The target is Mini-ribonuclease 3 from Bacillota.

Target sequence: MEQNQAPLCDRGQIQMLAYAYMGDALYDAFVRDRLIRRHPGETAHQLHLRAVRVVRCGAQAKTALGILDSLTPQERDIFRRGRNAKSPTVPKNADVGEYRLATGFEALLGYLHLHGNGERLQEILALCEAQGWEDE

Starting minibinder sequence: SKELIKIYLKLIKKLKKYVKDYPKIFGKEDIEILKALKKQAKNIKTEEDMEDFEEWFNNQYEFMESAIDIYKENQ

Modelled complex:
């Protein structure tokens, strides 16, 4: 199967929330891969419960703010633009700050992927894991 | 009321100080939002205008306070 790594270099109009849409999936996949490898004997249900703790908005918000010093100024700009994007809805009972920070975090990940910066994306994901996850 | 708007303008000044004090969290994009909120506050004429402003202002206020709290906890 051919690997599609072509950058999205001439799209100009991709919305920050579309980047976050992609970043949500990228982070979820990364987290699942890491948790399966750490806990090879666990059931899918047990792994799901761990993953929820890592990918929930509050955990993503802490991770995003924990890696700020490792981001370039351009990457911080993308993060700020993503968290300032207007969302049609904020989930009921969600902390607004956590939700917006998580959205900015996901937008950064999606941006790096869609613009062909896969090597940098993997560096950032490794930094996120190194922060320590509250999966237990 | 006119007194309530004055309170919001003072709070917007406080939020602008946060951008200065936390340049790793906040930047130009946040200043642009705060300028827009200030403009909206000065143009409030109806009860509906006040409700629209308060919804946007409270969202921004809660966001900036929460972001600072999380950032400081990570330090």
């Amino acid at each position: 199967m051919e690997q599609n790594q072509a950058p999205l270099c001439d799209r100009g109009q991709i919305q920050m929330l579309a980047y976050a849409y992609m970043g949500d999936a990228l982070y979820d996949a990364f987290v699942r891969d890491r948790l399966i490898r750490r806990h090879p004997g666990e059931t899918a249900h047990q792994l799901h419960l761990r993953a929820v703790r890592v990918v929930r908005c509050g955990a993503q918000a802490k991770t995003a703010l924990g890696i700020l010093d490792s981001l370039t100024p351009q990457e911080r700009d993308i993060f700020r633009r993503g968290r300032n994007a207007k969302s049609p809805t904020v989930p009921k009972n969600a902390d607004v700050g956590e939700y917006r920070l998580a959205t900015g975090f996901e937008a950064l990940l999606g941006y790096l992927h869609l613009h062909g910066n896969g090597e940098r994306l993997q560096e950032i994901l490794a930094l996120c894991e190194a922060q320590g996850w509250e999966d237990e | 009321s006119k007194e309530l708007i004055k309170i919001y303008l003072k709070l917007i000044k406080k939020l602008k100080k946060y951008v200065k004090d936390y340049p790793k969290i906040f930047g130009k994009e946040d200043i642009e939002i705060l300028k827009a909120l200030k403009k909206q506050a000065k143009n409030i004429k109806t009860e509906e205008d006040m409700e629209d402003f308060e919804e946007w202002f409270n969202n921004q206020y809660e966001f900036m306070e929460s972001a600072i709290d999380i950032y400081k906890e990570n330090q």

All structures and binding outcomes described here are computed predictions, not measurements.

## Trial 1: positions 25 and 71

The binder takes two swaps, Ile25 to Leu and Tyr71 to Trp. Ile25, in a loop, makes a backbone hydrogen bond to target Arg83, while Tyr71, in helix 3, rests against target Leu68. The variant is predicted to bind more strongly than the starting design and becomes the parent.

Both contacts survive, and both new side chains also reach target Leu65. Covering this leucine with nonpolar surface probably helps, though neither swap can be credited alone.

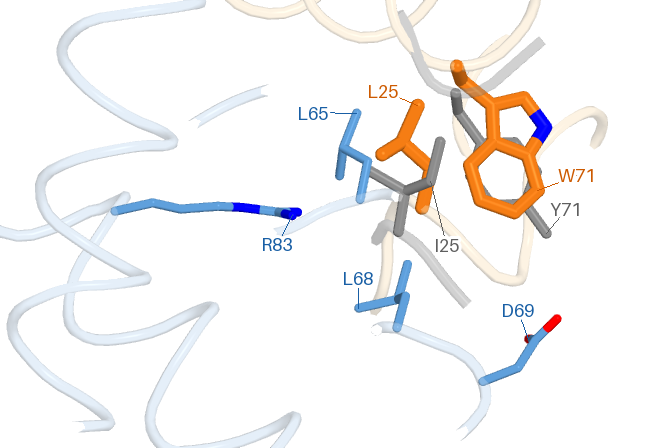
Ile25 to Leu and Tyr71 to Trp near target Leu65, Leu68 and Arg83, with old side chains gray, new ones orange and target residues blue. In every panel, a dashed line is a polar contact in that particular model; the description keeps to bonds found in a majority of the models.

## Trial 2: position 30

Asp30 to Ser changes a helix 2 residue that forms a salt bridge with target Arg83. The modeled complex suggests that binding loosens greatly, so the parent stays.

Short, uncharged serine only grazes Arg83. Binder Glu29 switches its salt bridge from target Arg80 to Arg83, but this apparently cannot replace the aspartate.

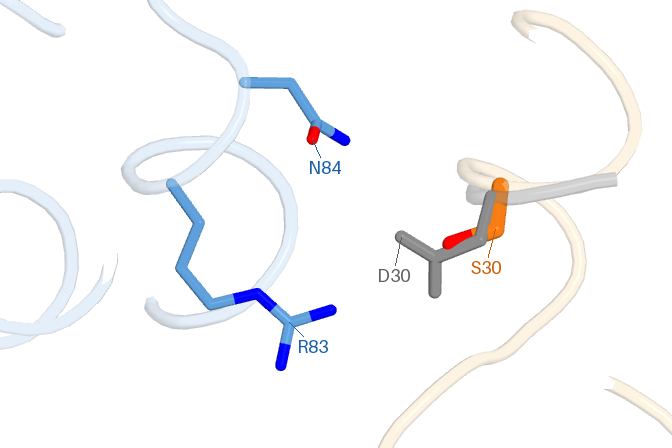
Asp30 to Ser beside target Arg83 and Asn84.

## Trial 3: position 29

Glu29 to Gln alters a helix 2 residue that forms a salt bridge with target Arg80 but also lies near the like-charged target Asp77. Compared with the parent, the variant shows essentially no change in predicted affinity and is not kept.

Gln29 lies against target Arg81 and Asn84, hydrogen bonding to the latter. These contacts and the relief from repulsion may offset the lost salt bridge.

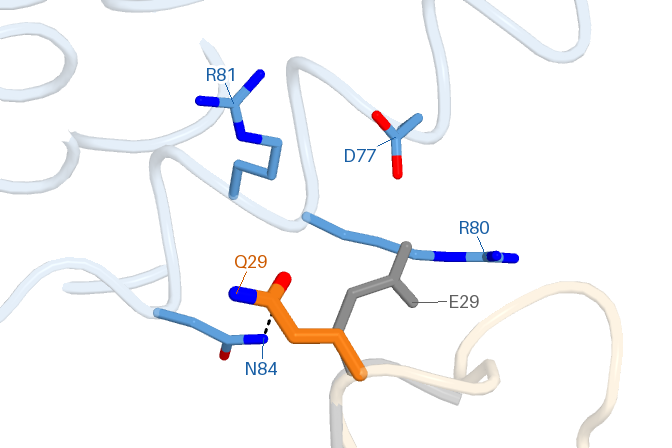
Glu29 to Gln among target Asp77, Arg80, Arg81 and Asn84.

## Trial 4: positions 30 and 74

Asp30 to Trp is paired with Asn74 to Glu. Asp30 bridges to target Arg83, and Asn74, in helix 3, hydrogen bonds to the backbone of target Lys62. The variant is predicted to bind far less strongly than the parent and is dropped.

The binder settles in a different position, with Trp30 against target Lys86 and Glu74 making no lasting contact. Losing both polar links may explain the shift.

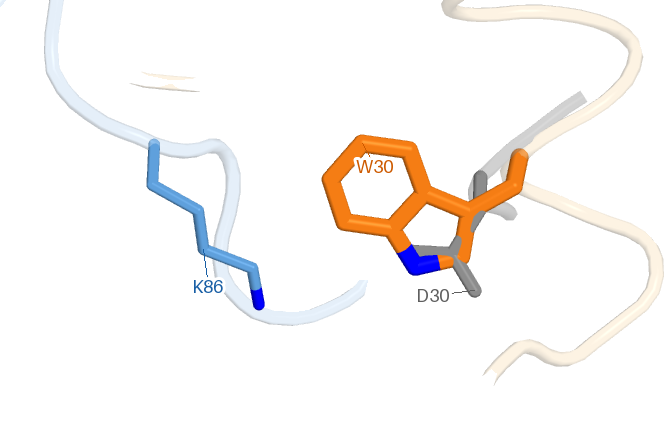
Asp30 to Trp near target Lys86, with the old binder laid onto the new pose.

## Trial 5: positions 71 and 74

The swaps are Trp71 to Leu and Asn74 to Tyr. Trp71 covers target Leu65 and Leu68, and Asn74 bonds to the backbone of target Lys62. Modeling suggests that the pair loosens binding, and the parent stands.

Leu71 reaches Leu65 but not Leu68. Tyr74 gives up Lys62 to lie over target Gly66 and hydrogen bond to target Gln131. Thinner cover on the leucines is a plausible cost, though either swap could be responsible.

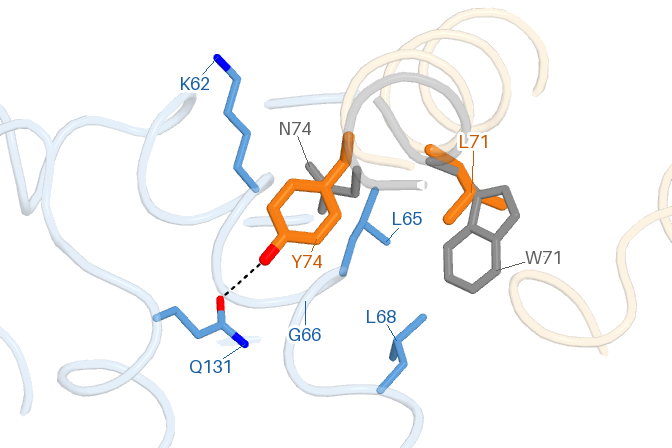
Trp71 to Leu and Asn74 to Tyr with target Lys62, Leu65, Gly66, Leu68 and Gln131.

## Trial 6: positions 24 and 25

The loop receives Lys24 to Pro and Leu25 to Arg. Lys24 forms a salt bridge with target Asp69 and a backbone hydrogen bond to target Arg80, while Leu25 touches target Leu65 and bonds through its backbone to target Arg83. The variant shows a large loss of predicted affinity and is set aside.

No reliable bound arrangement emerges, so the reasons are tentative. Proline removes a positive charge and constrains the backbone, while arginine brings charge to a nonpolar contact.

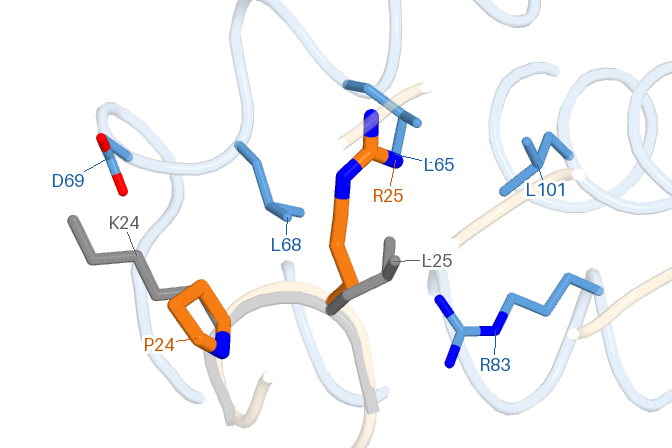
Lys24 to Pro and Leu25 to Arg, laid onto the parent's pose near target Leu65, Asp69 and Arg83.

## Trial 7: positions 33 and 63

Ile33 to Gln comes with Phe63 to Glu. Ile33, in helix 2, leans on target Asn84, and Phe63, in helix 3, nestles among target Arg83, Arg100 and Leu101. Predicted binding is far weaker than the parent's, so neither swap is kept.

The binder cannot be placed with any certainty. Both swaps turn nonpolar side chains polar, which probably undermines packing.

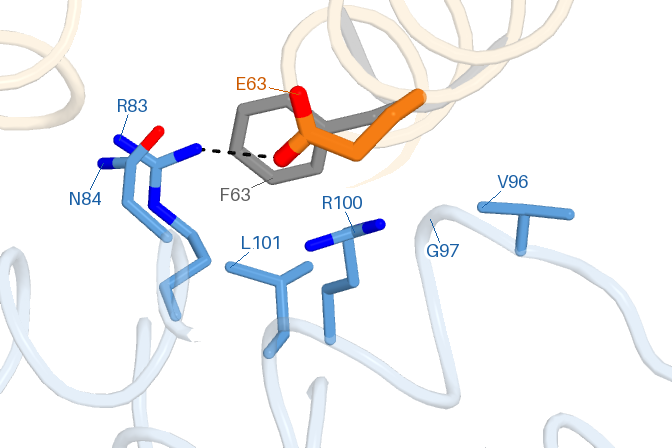
Phe63 to Glu among target Arg83, Arg100 and Leu101.

## Trial 8: positions 33 and 74

Here the swaps are Ile33 to Val and Asn74 to Leu, at residues that touch target Asn84 and the backbone of target Lys62, respectively. The modeled complex suggests tighter binding, and this variant becomes the parent.

Val33 keeps the contact with Asn84. Leu74 trades a hydrogen bond for packing against Lys62 and target Leu65, extending the nonpolar cover begun by binder Leu25 and Trp71. That is the more visible change, but valine may contribute too.

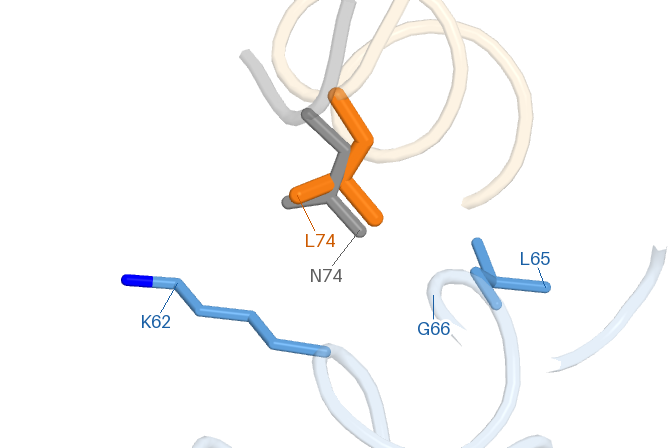
Asn74 to Leu beside target Lys62, Leu65 and Gly66.

## Trial 9: position 63

Phe63 to Asp, made alone, replaces the ring lying among target Arg83, Arg100 and Leu101. Predicted affinity falls sharply, and the parent stays.

Asp63 gains a salt bridge with Arg83 and still touches Arg100, but loses Leu101. Hydrogen bonds from binder Asn59 and Gln60 to Arg100 disappear, as does the bond from binder Leu25 to Arg83. Although arginines invite an acidic partner, this spot seems to need a nonpolar ring that also supports the surrounding contacts.

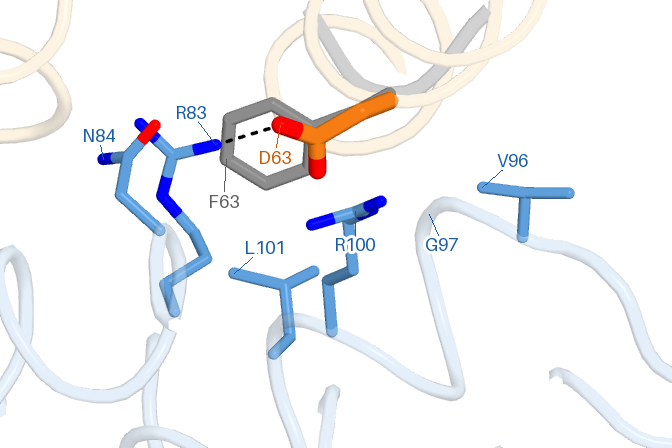
Phe63 to Asp among target Arg83, Arg100 and Leu101.

## Trial 10: position 29

The swap is Glu29 to His. In the current parent, Glu29 lies against target Asp77, Arg80 and Arg81, with a salt bridge to Arg80 and a backbone hydrogen bond to target Asn84. The variant is predicted to bind less strongly and is not kept.

His29 hydrogen bonds to Asp77 and touches Arg81, but loses Arg80 and Asn84. Glutamine also gave up the salt bridge yet bonded to Asn84, which may explain its better tolerance.

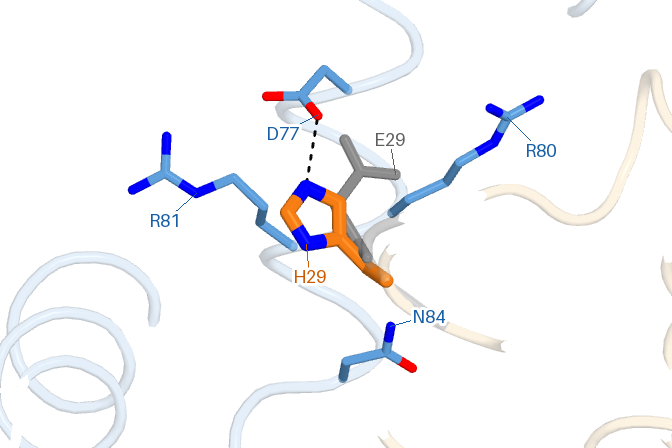
Glu29 to His among target Asp77, Arg80, Arg81 and Asn84.

## Trial 11: positions 30 and 67

Asp30 to Glu and Ala67 to Val each enlarge a side chain. Asp30 bonds to target Arg83 and Asn84, and Ala67, in helix 3, touches target Leu101. The model suggests looser binding, so the parent remains.

Both new residues keep those contacts, but binder Leu25, Phe63 and Trp71 lose touch with target Leu65, Leu101 and Leu68, respectively. Added bulk at either position may hold the surfaces apart.

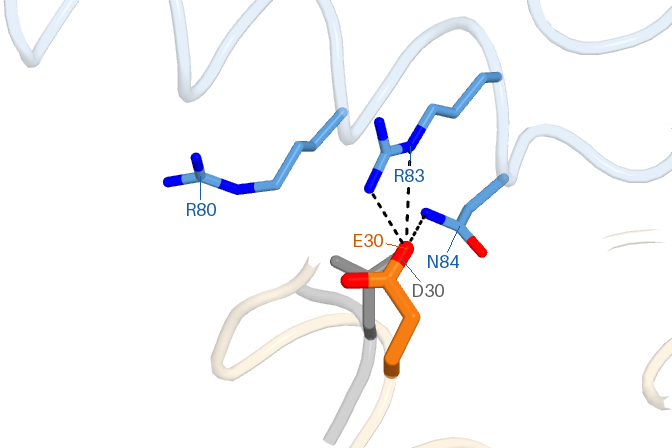
Asp30 to Glu near target Arg80, Arg83 and Asn84.

## Trial 12: position 8

Tyr8 to Lys changes a helix 1 residue with no persistent contact with the target. The variant shows a gain in predicted affinity and becomes the parent.

Lys8 also stays clear of the target, so the contacts do not explain the gain.

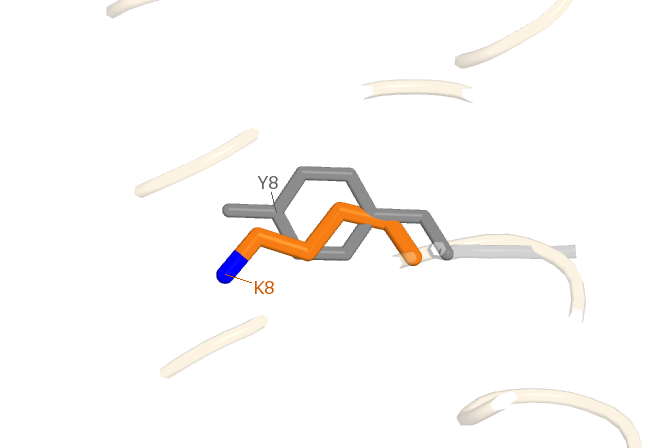
Tyr8 to Lys, with no target residue close enough to draw.

## Trial 13: positions 23 and 27

Pro23 to Ala and Gly27 to Asp alter loop residues that only brush target Arg80. The variant is predicted to bind far less strongly than the parent and is dropped.

Ala23 makes no lasting contact. Asp27 forms a salt bridge with Arg80, but binder Glu29 loses its packing against target Asp77 and Arg80 and its bond to target Asn84. Proline and glycine have unusual backbone preferences, so replacing either may disturb the loop.

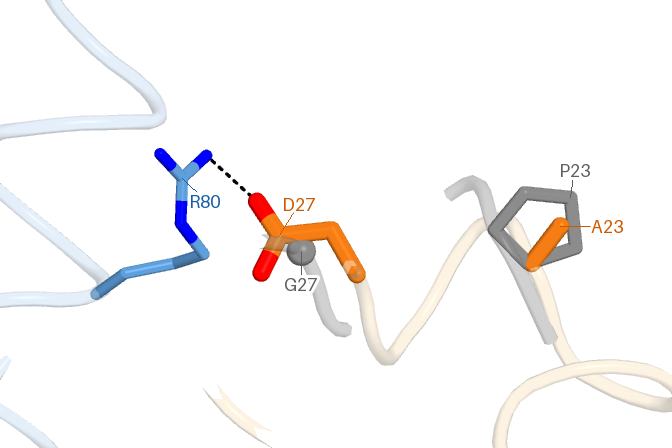
Pro23 to Ala and Gly27 to Asp near target Arg80.

## Trial 14: positions 27 and 63

Gly27 to Glu accompanies Phe63 to Tyr. Gly27 skims target Arg80, and Phe63 sits among target Arg83, Arg100 and Leu101. The modeled complex suggests much looser binding, and the parent stands.

Tyr63 keeps the ring's contacts, adds target Gly97 and hydrogen bonds to Arg83. Glu27 bridges to Arg80, but binder Lys24 and Glu29 lose their backbone bonds to the target. The resemblance to trial 13 casts suspicion on replacing glycine, without clearing tyrosine.

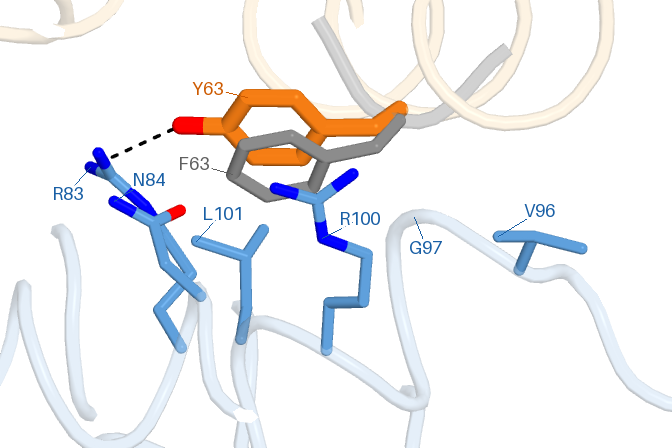
Phe63 to Tyr among target Arg83, Gly97, Arg100 and Leu101.

## Trial 15: positions 30 and 33

Helix 2 takes Asp30 to Val and Val33 to Glu. Asp30 bonds to target Arg83 and Asn84, and Val33 rests on Asn84. Predicted affinity drops steeply, so the variant is set aside.

The model finds no dependable placement for the binder. Losing the aspartate could suffice, as trial 2 suggests, leaving the effect of Glu33 unknown.

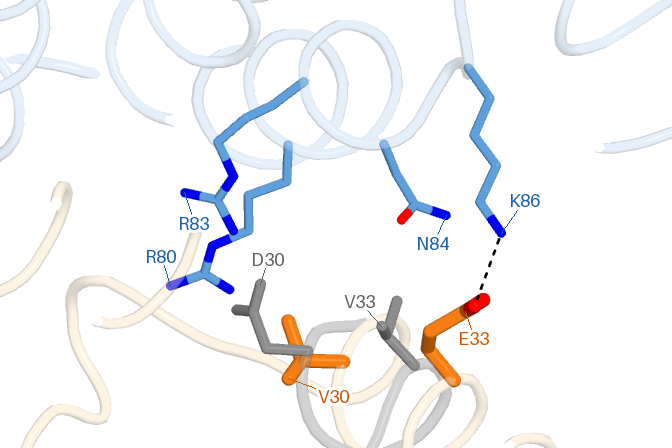
Asp30 to Val and Val33 to Glu near target Arg83 and Asn84.

## Trial 16: position 67

Ala67 to Ser adds a hydroxyl to a residue now only lightly touching target Leu65 and Leu101. The variant is predicted to bind less strongly, and the parent stays.

Ser67 touches both just as lightly, while binder Glu29 loses its backbone bond to target Asn84. A hydroxyl may be poorly accommodated between leucines, and serine favors helices less than alanine does.

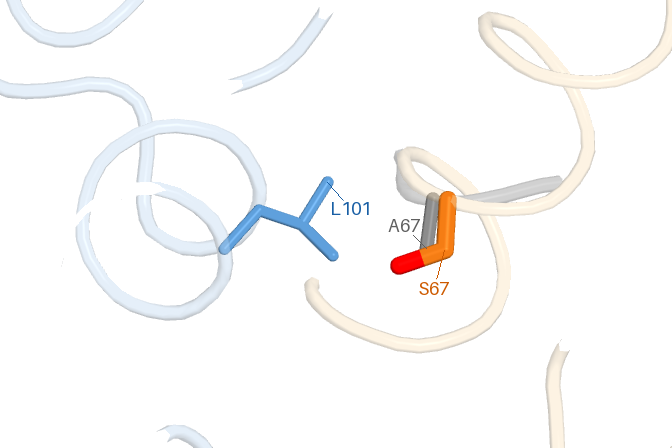
Ala67 to Ser beside target Leu101.

## Trial 17: positions 25 and 74

Leu25 to Ile and Leu74 to Asn restore two starting residues. Both leucines contact target Leu65, and Leu74 also meets target Lys62. The model suggests that binding loosens, so the leucines are retained.

Ile25 makes backbone hydrogen bonds to target Arg80 and Arg83, and Asn74 bonds to the backbone of Lys62, but neither covers Leu65. As in trials 1 and 8, burying that leucine seems to matter.

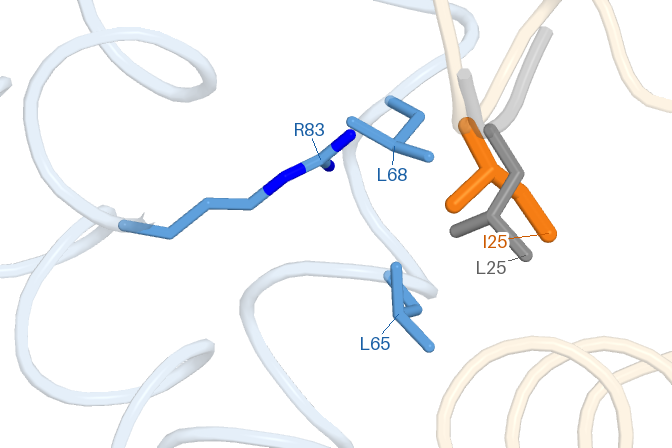
Leu25 to Ile near target Leu65, Leu68 and Arg83.

## Trial 18: positions 26 and 30

Phe26 to Glu is combined with Asp30 to Glu. Phe26, in the loop, grazes target Arg80 and Arg83, while Asp30 bonds to Arg83 and target Asn84. The variant shows a large loss of predicted affinity and is dropped.

No trustworthy complex emerges. Glu30 kept its contacts in trial 11, so losing Phe26, which may support the loop, is the likelier cause, though it is not tested alone.

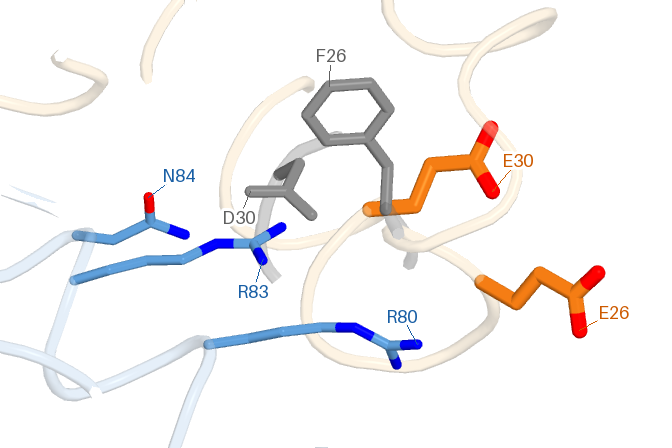
Phe26 to Glu and Asp30 to Glu, laid onto the parent's pose near target Arg80, Arg83 and Asn84.

## Trial 19: position 17

Lys17 to Gln changes a helix 1 residue that does not regularly touch the target. The variant is predicted to bind about as strongly as the parent, which stays.

Gln17 likewise remains off the interface, consistent with the neutral result.

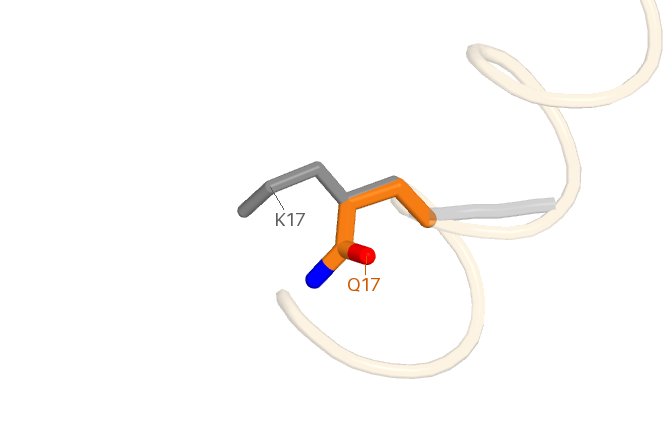
Lys17 to Gln, with no target residue near enough to draw.

## The final design and what the target wants

The best design comes from trial 12 and carries Tyr8 to Lys, Ile25 to Leu, Ile33 to Val, Tyr71 to Trp and Asn74 to Leu. It is predicted to bind far more strongly than the starting design, with a confidently modeled interface.

Final sequence: SKELIKIKLKLIKKLKKYVKDYPKLFGKEDIEVLKALKKQAKNIKTEEDMEDFEEWFNNQYEFMESAIDIWKELQ

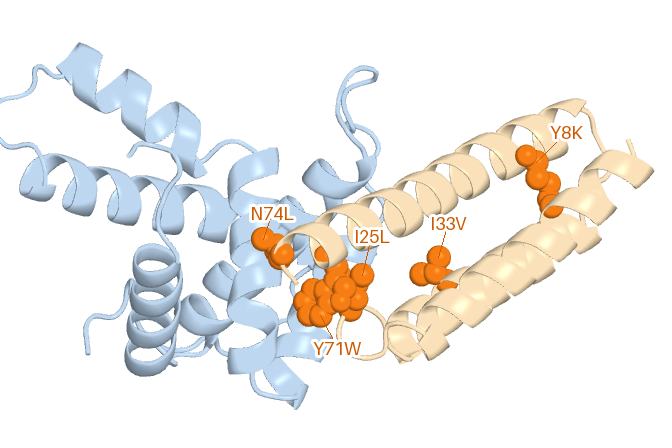
The whole final complex, with the target pale blue, the binder pale orange and side chains that differ from the start as orange spheres.

The predictions favor broad nonpolar cover over target Leu65 and Leu68, supplied by binder Leu25, Ile70, Trp71 and Leu74. They also favor phenylalanine at binder position 63, against target Arg83, Arg100 and Leu101, with a small alanine at 67 and a nonpolar residue such as valine at 33.

Among polar contacts, the clearest preference is for binder Asp30, paired with target Arg83 and Asn84. Binder Lys24 bridges to target Asp69, and binder Asn59 and Gln60 hydrogen bond to target Arg100, though none of these is tested alone. Binder position 29 accepts glutamate or glutamine better than histidine.

The predictions argue against removing Asp30, putting an acid at 63, or making 67 polar. On the evidence of paired swaps, the loop's Pro23, Phe26 and Gly27 are also best left alone. Acids added beside the target's arginines repeatedly form salt bridges in variants with weaker predicted binding, so a new charge pair has to be weighed against the packing and hydrogen bonds it disturbs.